The target is PhoU, a phosphate-specific transport system accessory protein from Eubacterium sp. Its site is a mostly helical surface, where aliphatic and aromatic side chains lie among charged ones.

Target sequence: MARAAVGMVSDSVRAYTGRDLALAREVIDRDDTVDDLFNQVKTELTALIAKEPGDSGRWLDLLMVAKYFERIADHATNVAEWAEFAVTGTHPRTAEKRG

Starting minibinder sequence: SPSSKQAAINKLIRKIKKKLKKYLKKLKKILKDNADTIKEVGTDIHNGLPDDVDAADKTVDSIPD

In silico complex, binder last:
Amino acid sequence: MARAAVGMVSDSVRAYTGRDLALAREVIDRDDTVDDLFNQVKTELTALIAKEPGDSGRWLDLLMVAKYFERIADHATNVAEWAEFAVTGTHPRTAEKRG
Amino acid sequence: SPSSKQAAINKLIRKIKKKLKKYLKKLKKILKDNADTIKEVGTDIHNGLPDDVDAADKTVDSIPD
């Protein structure tokens, strides 16, 4: 998950600076993969909390880290959407109401 | 819980923390090297992205191992 979020940030910046429409669209599509990975990490950590409750604080901290990486990937998606707008003039409304 | 099992968990946590710190260091460098571009995109990203990276970094550092 962390590698994916780092790659999305790097590629979103490159797409924006280079006006690379194809790369921008690829970054946007990758967000679905990151969302799936986050749900998998959440399921695995939930099972570890149930199985190893003495370490639940550490599992919860790791889940918080995973949530921050999911937010980081979401930010990268927004950068890529602005790159797409810079090329096409079509802005997907990036409202403040994201989760 | 058995002390050998807890030692294995501690080793796993240290390995995960090391990997996470490596990726967070890469993110901090990307943000630093591209700060002007990120600022041009928008205030929400300019503030939110570094704040989330910093929060992740602090959370990793706080995990007992």

The 65-residue binder meets the site with two helices and a short tail. Structures and outcomes alike are predictions, with no affinity measurements behind them. Each round makes substitutions in the best binder so far, the reference, and they carry forward only if they improve on it.

Are isoleucine 13 to lysine, leucine 24 to asparagine and threonine 37 to isoleucine tolerated without loss of affinity? No, predicted affinity falls sharply, and no reliable complex emerges. Binder Ile13 and Leu24 originally cover target Trp59 and Phe69, so polar replacements plausibly hurt, though no substitution is isolated.

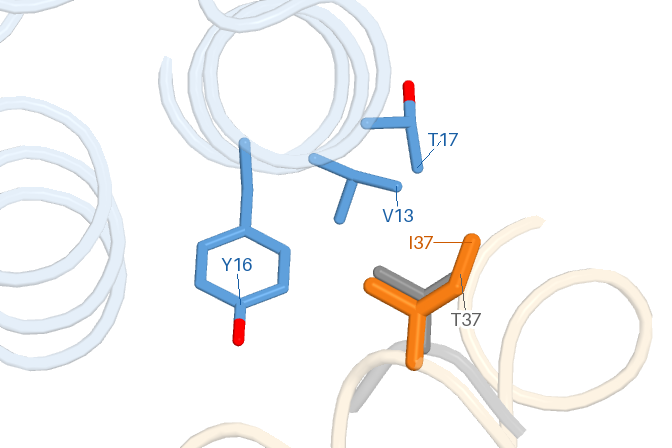
Threonine 37 to isoleucine near target Val13, Tyr16 and Thr17, with the old side chain gray, the new orange and target residues blue. Dashes in these pictures mark polar contacts in a single prediction; the discussion ignores those that don't recur across predictions.

Should I expect isoleucine 9 to aspartate, lysine 26 to valine and proline 64 to glutamine to leave binding intact, or change it? Predicted binding stays intact. Binder Asp9 approaches the like charges of target Glu52 and Asp55, a cost perhaps offset by Val26 settling against target Val6. Binder Gln64 keeps the backbone hydrogen bond to target Arg58.

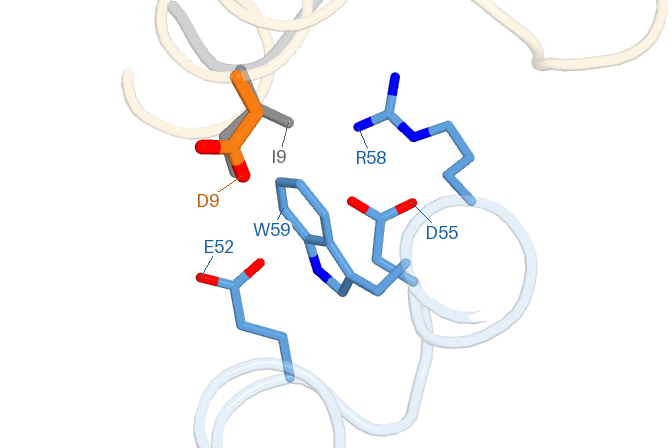
Isoleucine 9 to aspartate near target Glu52, Asp55, Arg58 and Trp59.

Leucine 24 to methionine, isoleucine 38 to methionine and valine 41 to asparagine: good idea or bad? Bad idea; modelled binding drops. Binder Val41 touches target Tyr16, Val79 and Trp82, while asparagine keeps only Trp82. Binder Met38 reaches the other two, apparently without compensating.

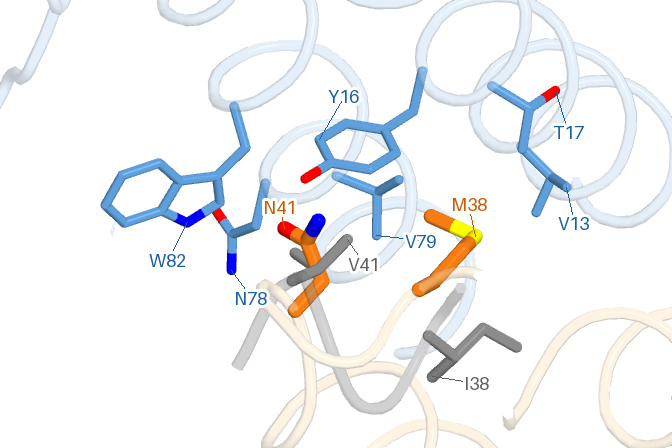
Valine 41 to asparagine and isoleucine 38 to methionine near target Tyr16, Val79 and Trp82.

Are threonine 59 to alanine and proline 64 to alanine tolerated? Yes, with computed affinity about unchanged. Binder residue 59 trades target Asp61 and Val65 for Tyr68, and the tail's backbone bond to target Arg58 survives without proline.

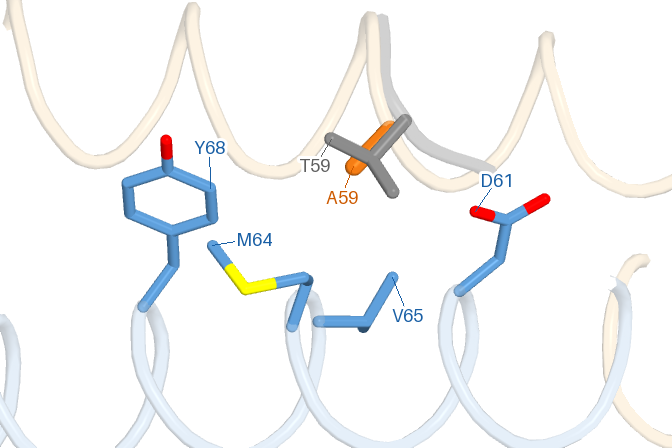
Threonine 59 to alanine near target Asp61, Val65 and Tyr68.

Should I expect tyrosine 23 to phenylalanine, asparagine 34 to leucine and proline 64 to lysine to change binding? Yes, the prediction is much worse. A lysine beside target Arg58 might be repelled, but the binder cannot be placed reliably, so the cause stays open.

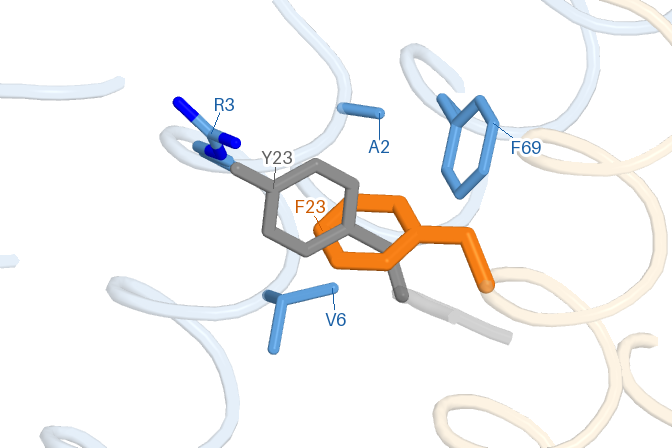
Tyrosine 23 to phenylalanine near target Ala2, Arg3 and Val6.

Tyrosine 23 to lysine with leucine 27 to phenylalanine: good idea or bad? Bad idea; predicted binding weakens. Binder Lys23 loses contact with target Arg3, another positive residue. Binder Phe27 keeps leucine's partners, target Val6, Val9, Phe69 and Ile72, and adds Ala5, so touching more need not mean fitting better.

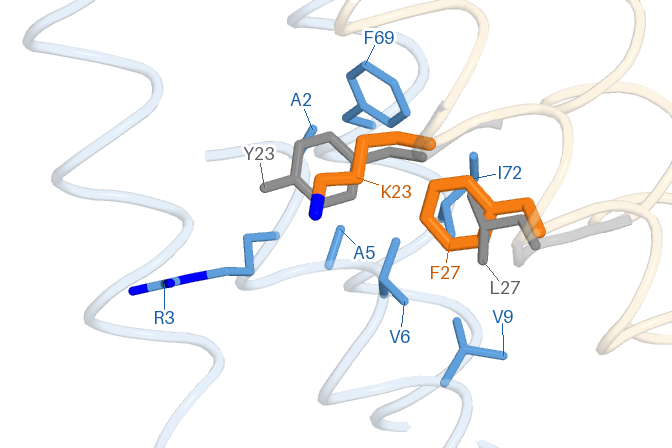
Leucine 27 to phenylalanine and tyrosine 23 to lysine near target Arg3, Val6 and Phe69.

Does affinity survive tyrosine 23 to tryptophan, aspartate 52 to threonine and valine 60 to tyrosine? No, modelled affinity declines. Binder Trp23 keeps tyrosine's partners, but neutral Thr52 gives up a salt bridge to target Arg71 and a hydrogen bond to target His75, a likely cost. Binder Tyr60 only grazes target Val65, which valine rests against.

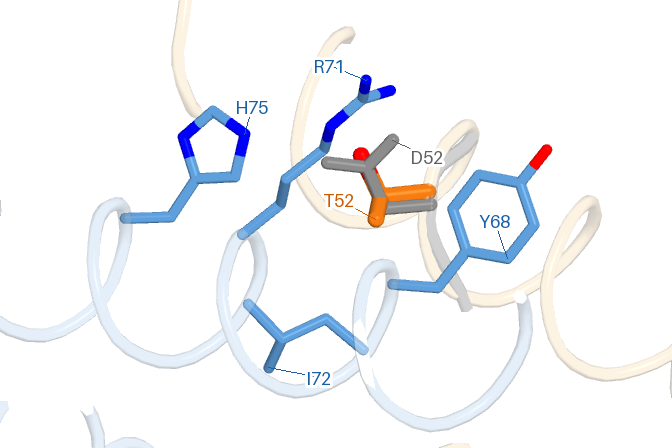
Aspartate 52 to threonine near target Tyr68, Arg71 and His75.

Should I expect tyrosine 23 to histidine, proline 50 to valine and aspartate 65 to glutamine to change binding? Yes, predicted binding improves, and this becomes the reference. Binder His23 still lies against target Ala2, Arg3 and Val6, while binder Val50 and Gln65 make little or no contact. Removing proline may steady the second helix, but the contacts do not explain the gain.

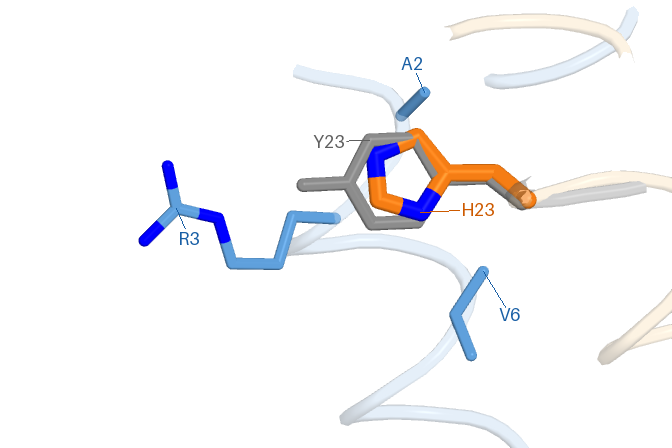
Tyrosine 23 to histidine near target Ala2, Arg3 and Val6.

Leucine 27 to tryptophan with alanine 56 to leucine: good idea or bad? Bad idea; computed binding drops steeply. Binder Trp27 exchanges target Val9 for Ala5, and binder Leu56 spreads from target Tyr68 onto Val65 and Phe69. Binder Val60 and Leu24 lose those last two partners, suggesting that the added bulk crowds the interface.

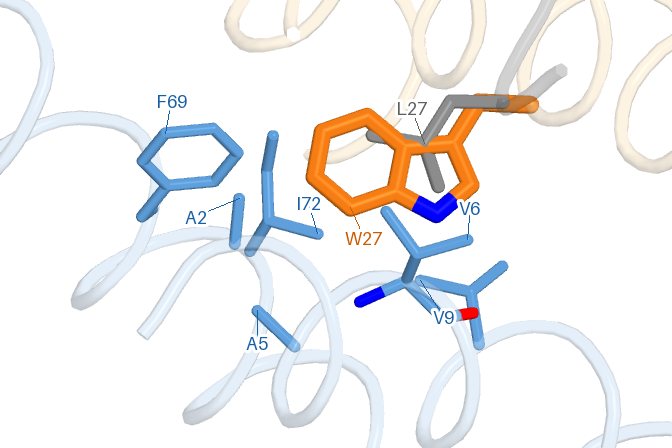
Leucine 27 to tryptophan near target Ala5, Val9 and Phe69.

Are isoleucine 13 to phenylalanine and leucine 20 to methionine tolerated? Yes, predicted affinity hardly moves. Binder Phe13 adds target Leu62 to Arg58 and Trp59, while binder Met20 keeps target Phe69 and swaps Val65 for Ala2. Both remain hydrophobic, which may make the exchange even.

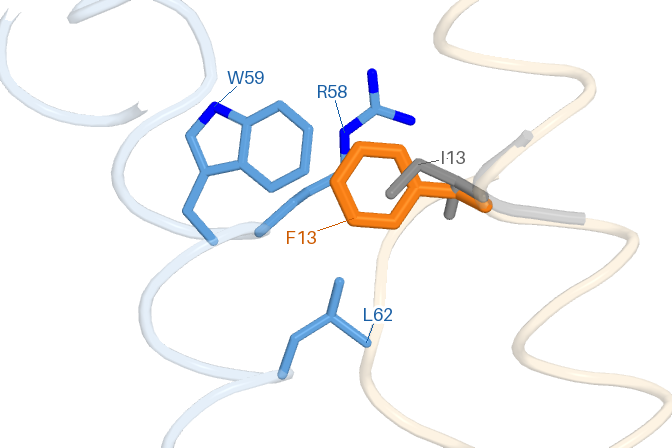
Isoleucine 13 to phenylalanine near target Arg58, Trp59 and Leu62.

Should I expect aspartate 52 to alanine and proline 64 to tryptophan to leave binding intact? No, modelled binding is far worse. Binder Ala52 cannot make the polar bonds to target Arg71 and His75, and binder Trp64 loses the backbone bond to target Arg58. Either loss could matter.

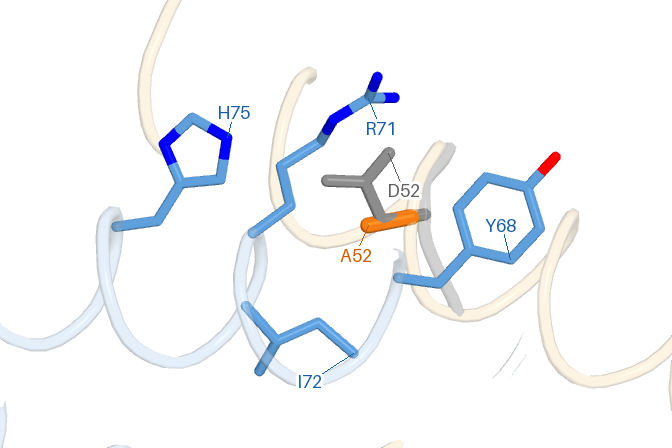
Aspartate 52 to alanine near target Arg71, Ile72 and His75.

Leucine 49 to tyrosine, aspartate 52 to leucine and isoleucine 63 to aspartate: good idea or bad? Bad idea; predicted binding plunges, leaving no dependable arrangement. Possible causes include removing the charge paired with target Arg71 and putting an acid where binder Ile63 meets target Asp61 and Leu62.

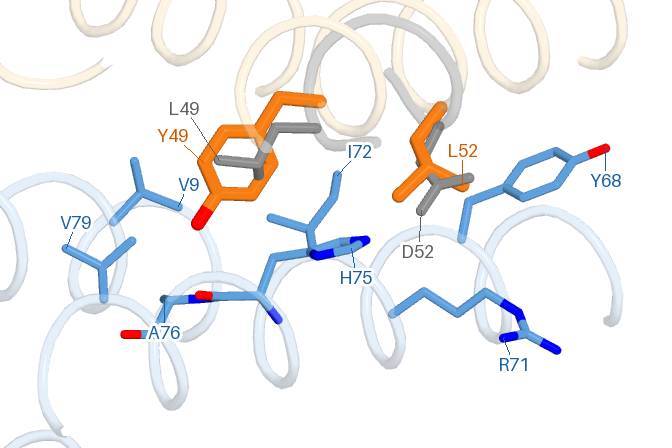
Aspartate 52 to leucine and leucine 49 to tyrosine near target Arg71, Ile72 and His75.

Are aspartate 57 to glutamate and glutamine 65 to aspartate tolerated? Yes, with expected affinity about the same. Before and after, binder residue 57 has no lasting partner and residue 65 only brushes target Arg58, so little seems at stake.

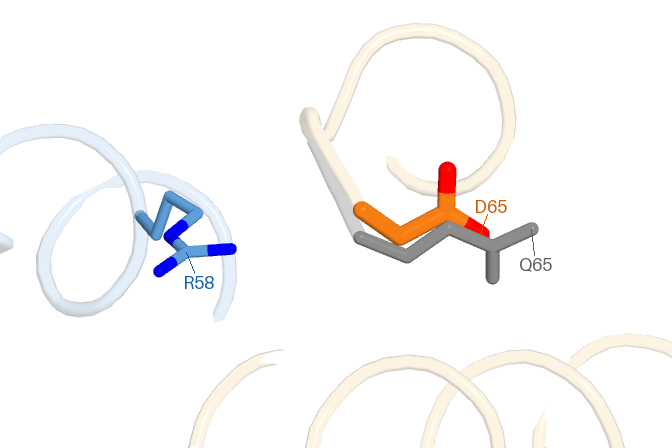
Glutamine 65 to aspartate near target Arg58.

Should I expect isoleucine 38 to leucine and aspartate 57 to glutamate to change binding? No, computed binding holds steady. Binder Leu38 offers target Val13 a similar nonpolar surface, and binder Glu57 again stays off the interface.

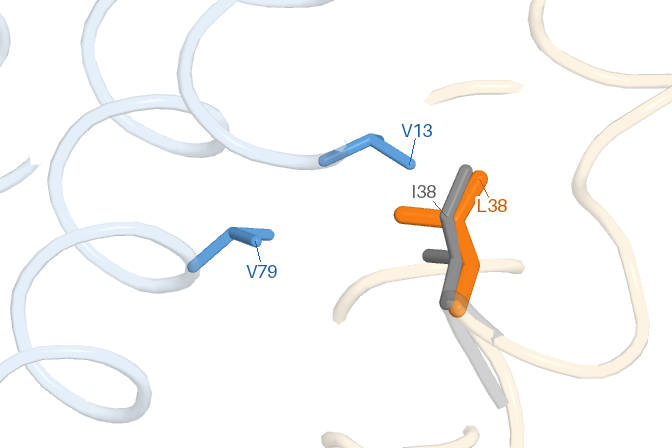
Isoleucine 38 to leucine near target Val13 and Val79.

Isoleucine 13 to lysine with leucine 27 to phenylalanine: good idea or bad? Bad idea; predicted binding falls a long way. Binder Lys13 brings positive charge close to target Arg58, which loses its hydrogen bond with binder Asn10 and its contact with binder Ile63. Repulsion is plausible, though the bulkier Phe27 may contribute.

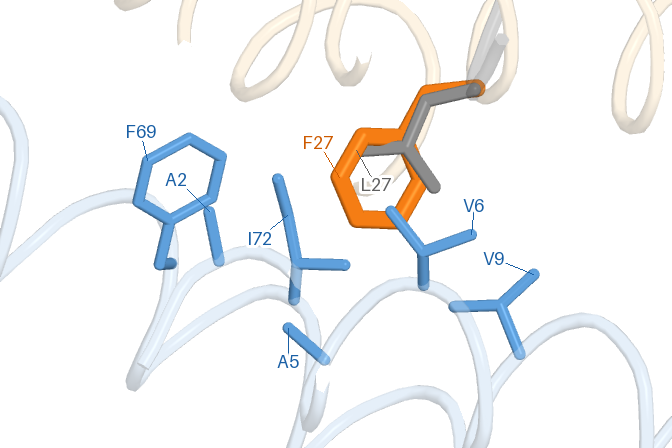
Leucine 27 to phenylalanine near target Val6, Val9, Phe69 and Ile72.

Are leucine 20 to serine and leucine 49 to phenylalanine tolerated? Yes, and modelled affinity even improves, making this the reference. Binder Phe49 keeps target Ile72 and His75 and extends to Val9, Ala76 and Val79, while binder Gly48 gains a backbone hydrogen bond to target His75. Covering this largely nonpolar patch probably outweighs binder Ser20's fading contact with target Val65 and Phe69.

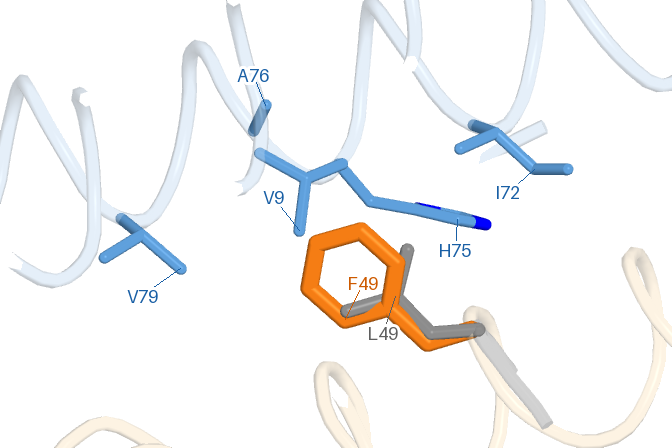
Leucine 49 to phenylalanine near target Val9, Ile72, His75, Ala76 and Val79.

Should I expect glutamate 40 to arginine and isoleucine 63 to proline to change binding? Yes, predicted binding becomes much worse. Binder Arg40 largely leaves target Tyr16. Binder Pro63 abandons target Arg58, Asp61 and Leu62, and the neighboring backbone bond to Arg58 disappears, suggesting a loosened tail.

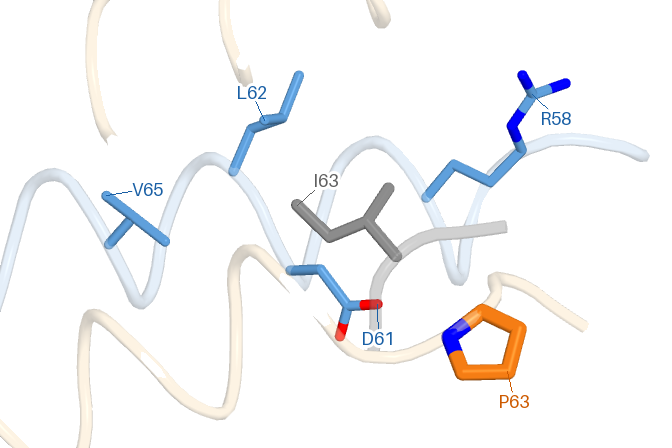
Isoleucine 63 to proline near target Arg58, Asp61 and Leu62.

Lysine 5 to asparagine with serine 20 to aspartate: good idea or bad? Good idea; computed affinity rises, and both join the reference. Binder Asn5 replaces a salt bridge to target Glu52 with a hydrogen bond, and binder Asp20 rests against target Phe69. Aspartate is an unlikely partner for that ring, so the gain may lie in new hydrogen bonds from binder Gln6 and Glu40 to target Asp55 and Tyr16.

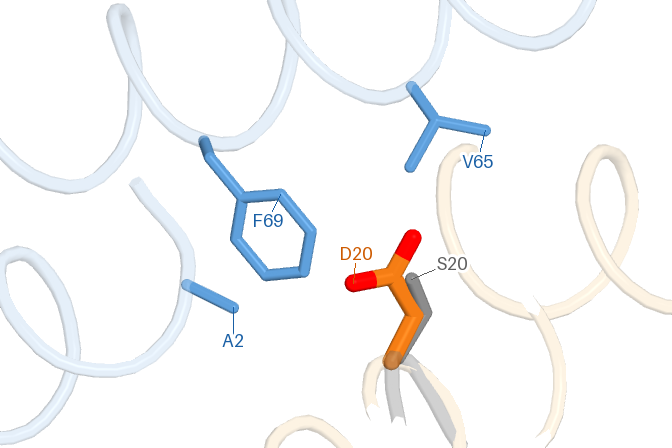
Serine 20 to aspartate near target Ala2, Val65 and Phe69.

Are leucine 27 to isoleucine and serine 62 to proline tolerated? No, predicted affinity drops heavily, and the binder's placement becomes uncertain. Isoleucine branches nearer the backbone and may fit leucine's pocket poorly, or proline may distort the end of the second helix. This round cannot separate them.

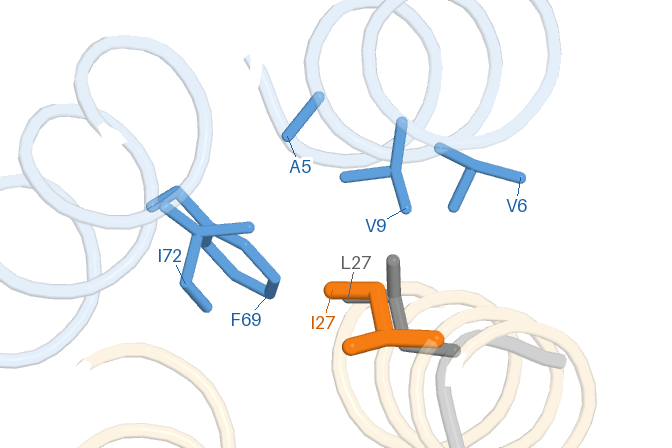
Leucine 27 to isoleucine, overlaid on the reference's pose, near target Val6, Val9, Phe69 and Ile72.

The best design overall is the reference that gains Asn5 and Asp20, also carrying His23, Phe49, Val50 and Gln65. It is predicted to bind far better than the start.

Final sequence: SPSSNQAAINKLIRKIKKKDKKHLKKLKKILKDNADTIKEVGTDIHNGFVDDVDAADKTVDSIPQ

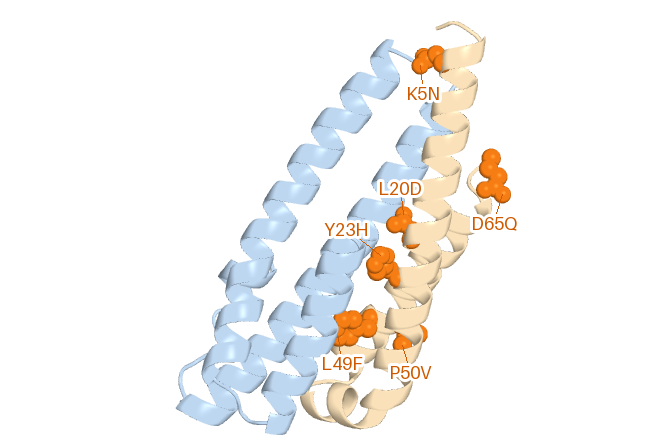
The final complex, with the target pale blue, the binder pale orange and side chains differing from the start as orange spheres.

The predictions favor a fitted hydrophobic core, although grouped substitutions make each position's role an inference. On the binder, that means leucine at 27 against target Val6, Val9, Phe69 and Ile72; phenylalanine at 49 reaching target Ala76 and Val79; and valine at 41 beside target Tyr16 and Trp82. Around this core, they favor binder Asp52 paired with target Arg71 and His75, a hydrophobic binder residue 13 over target Trp59, and binder Ile63 with the backbone of residue 64 holding target Arg58. Binder position 20 accepts varied chemistry, and 57 and 65 seem permissive.

The models argue against larger rings at binder position 27, lysine near target Arg58, losing the acid at binder position 52, and proline at binder positions 62 or 63.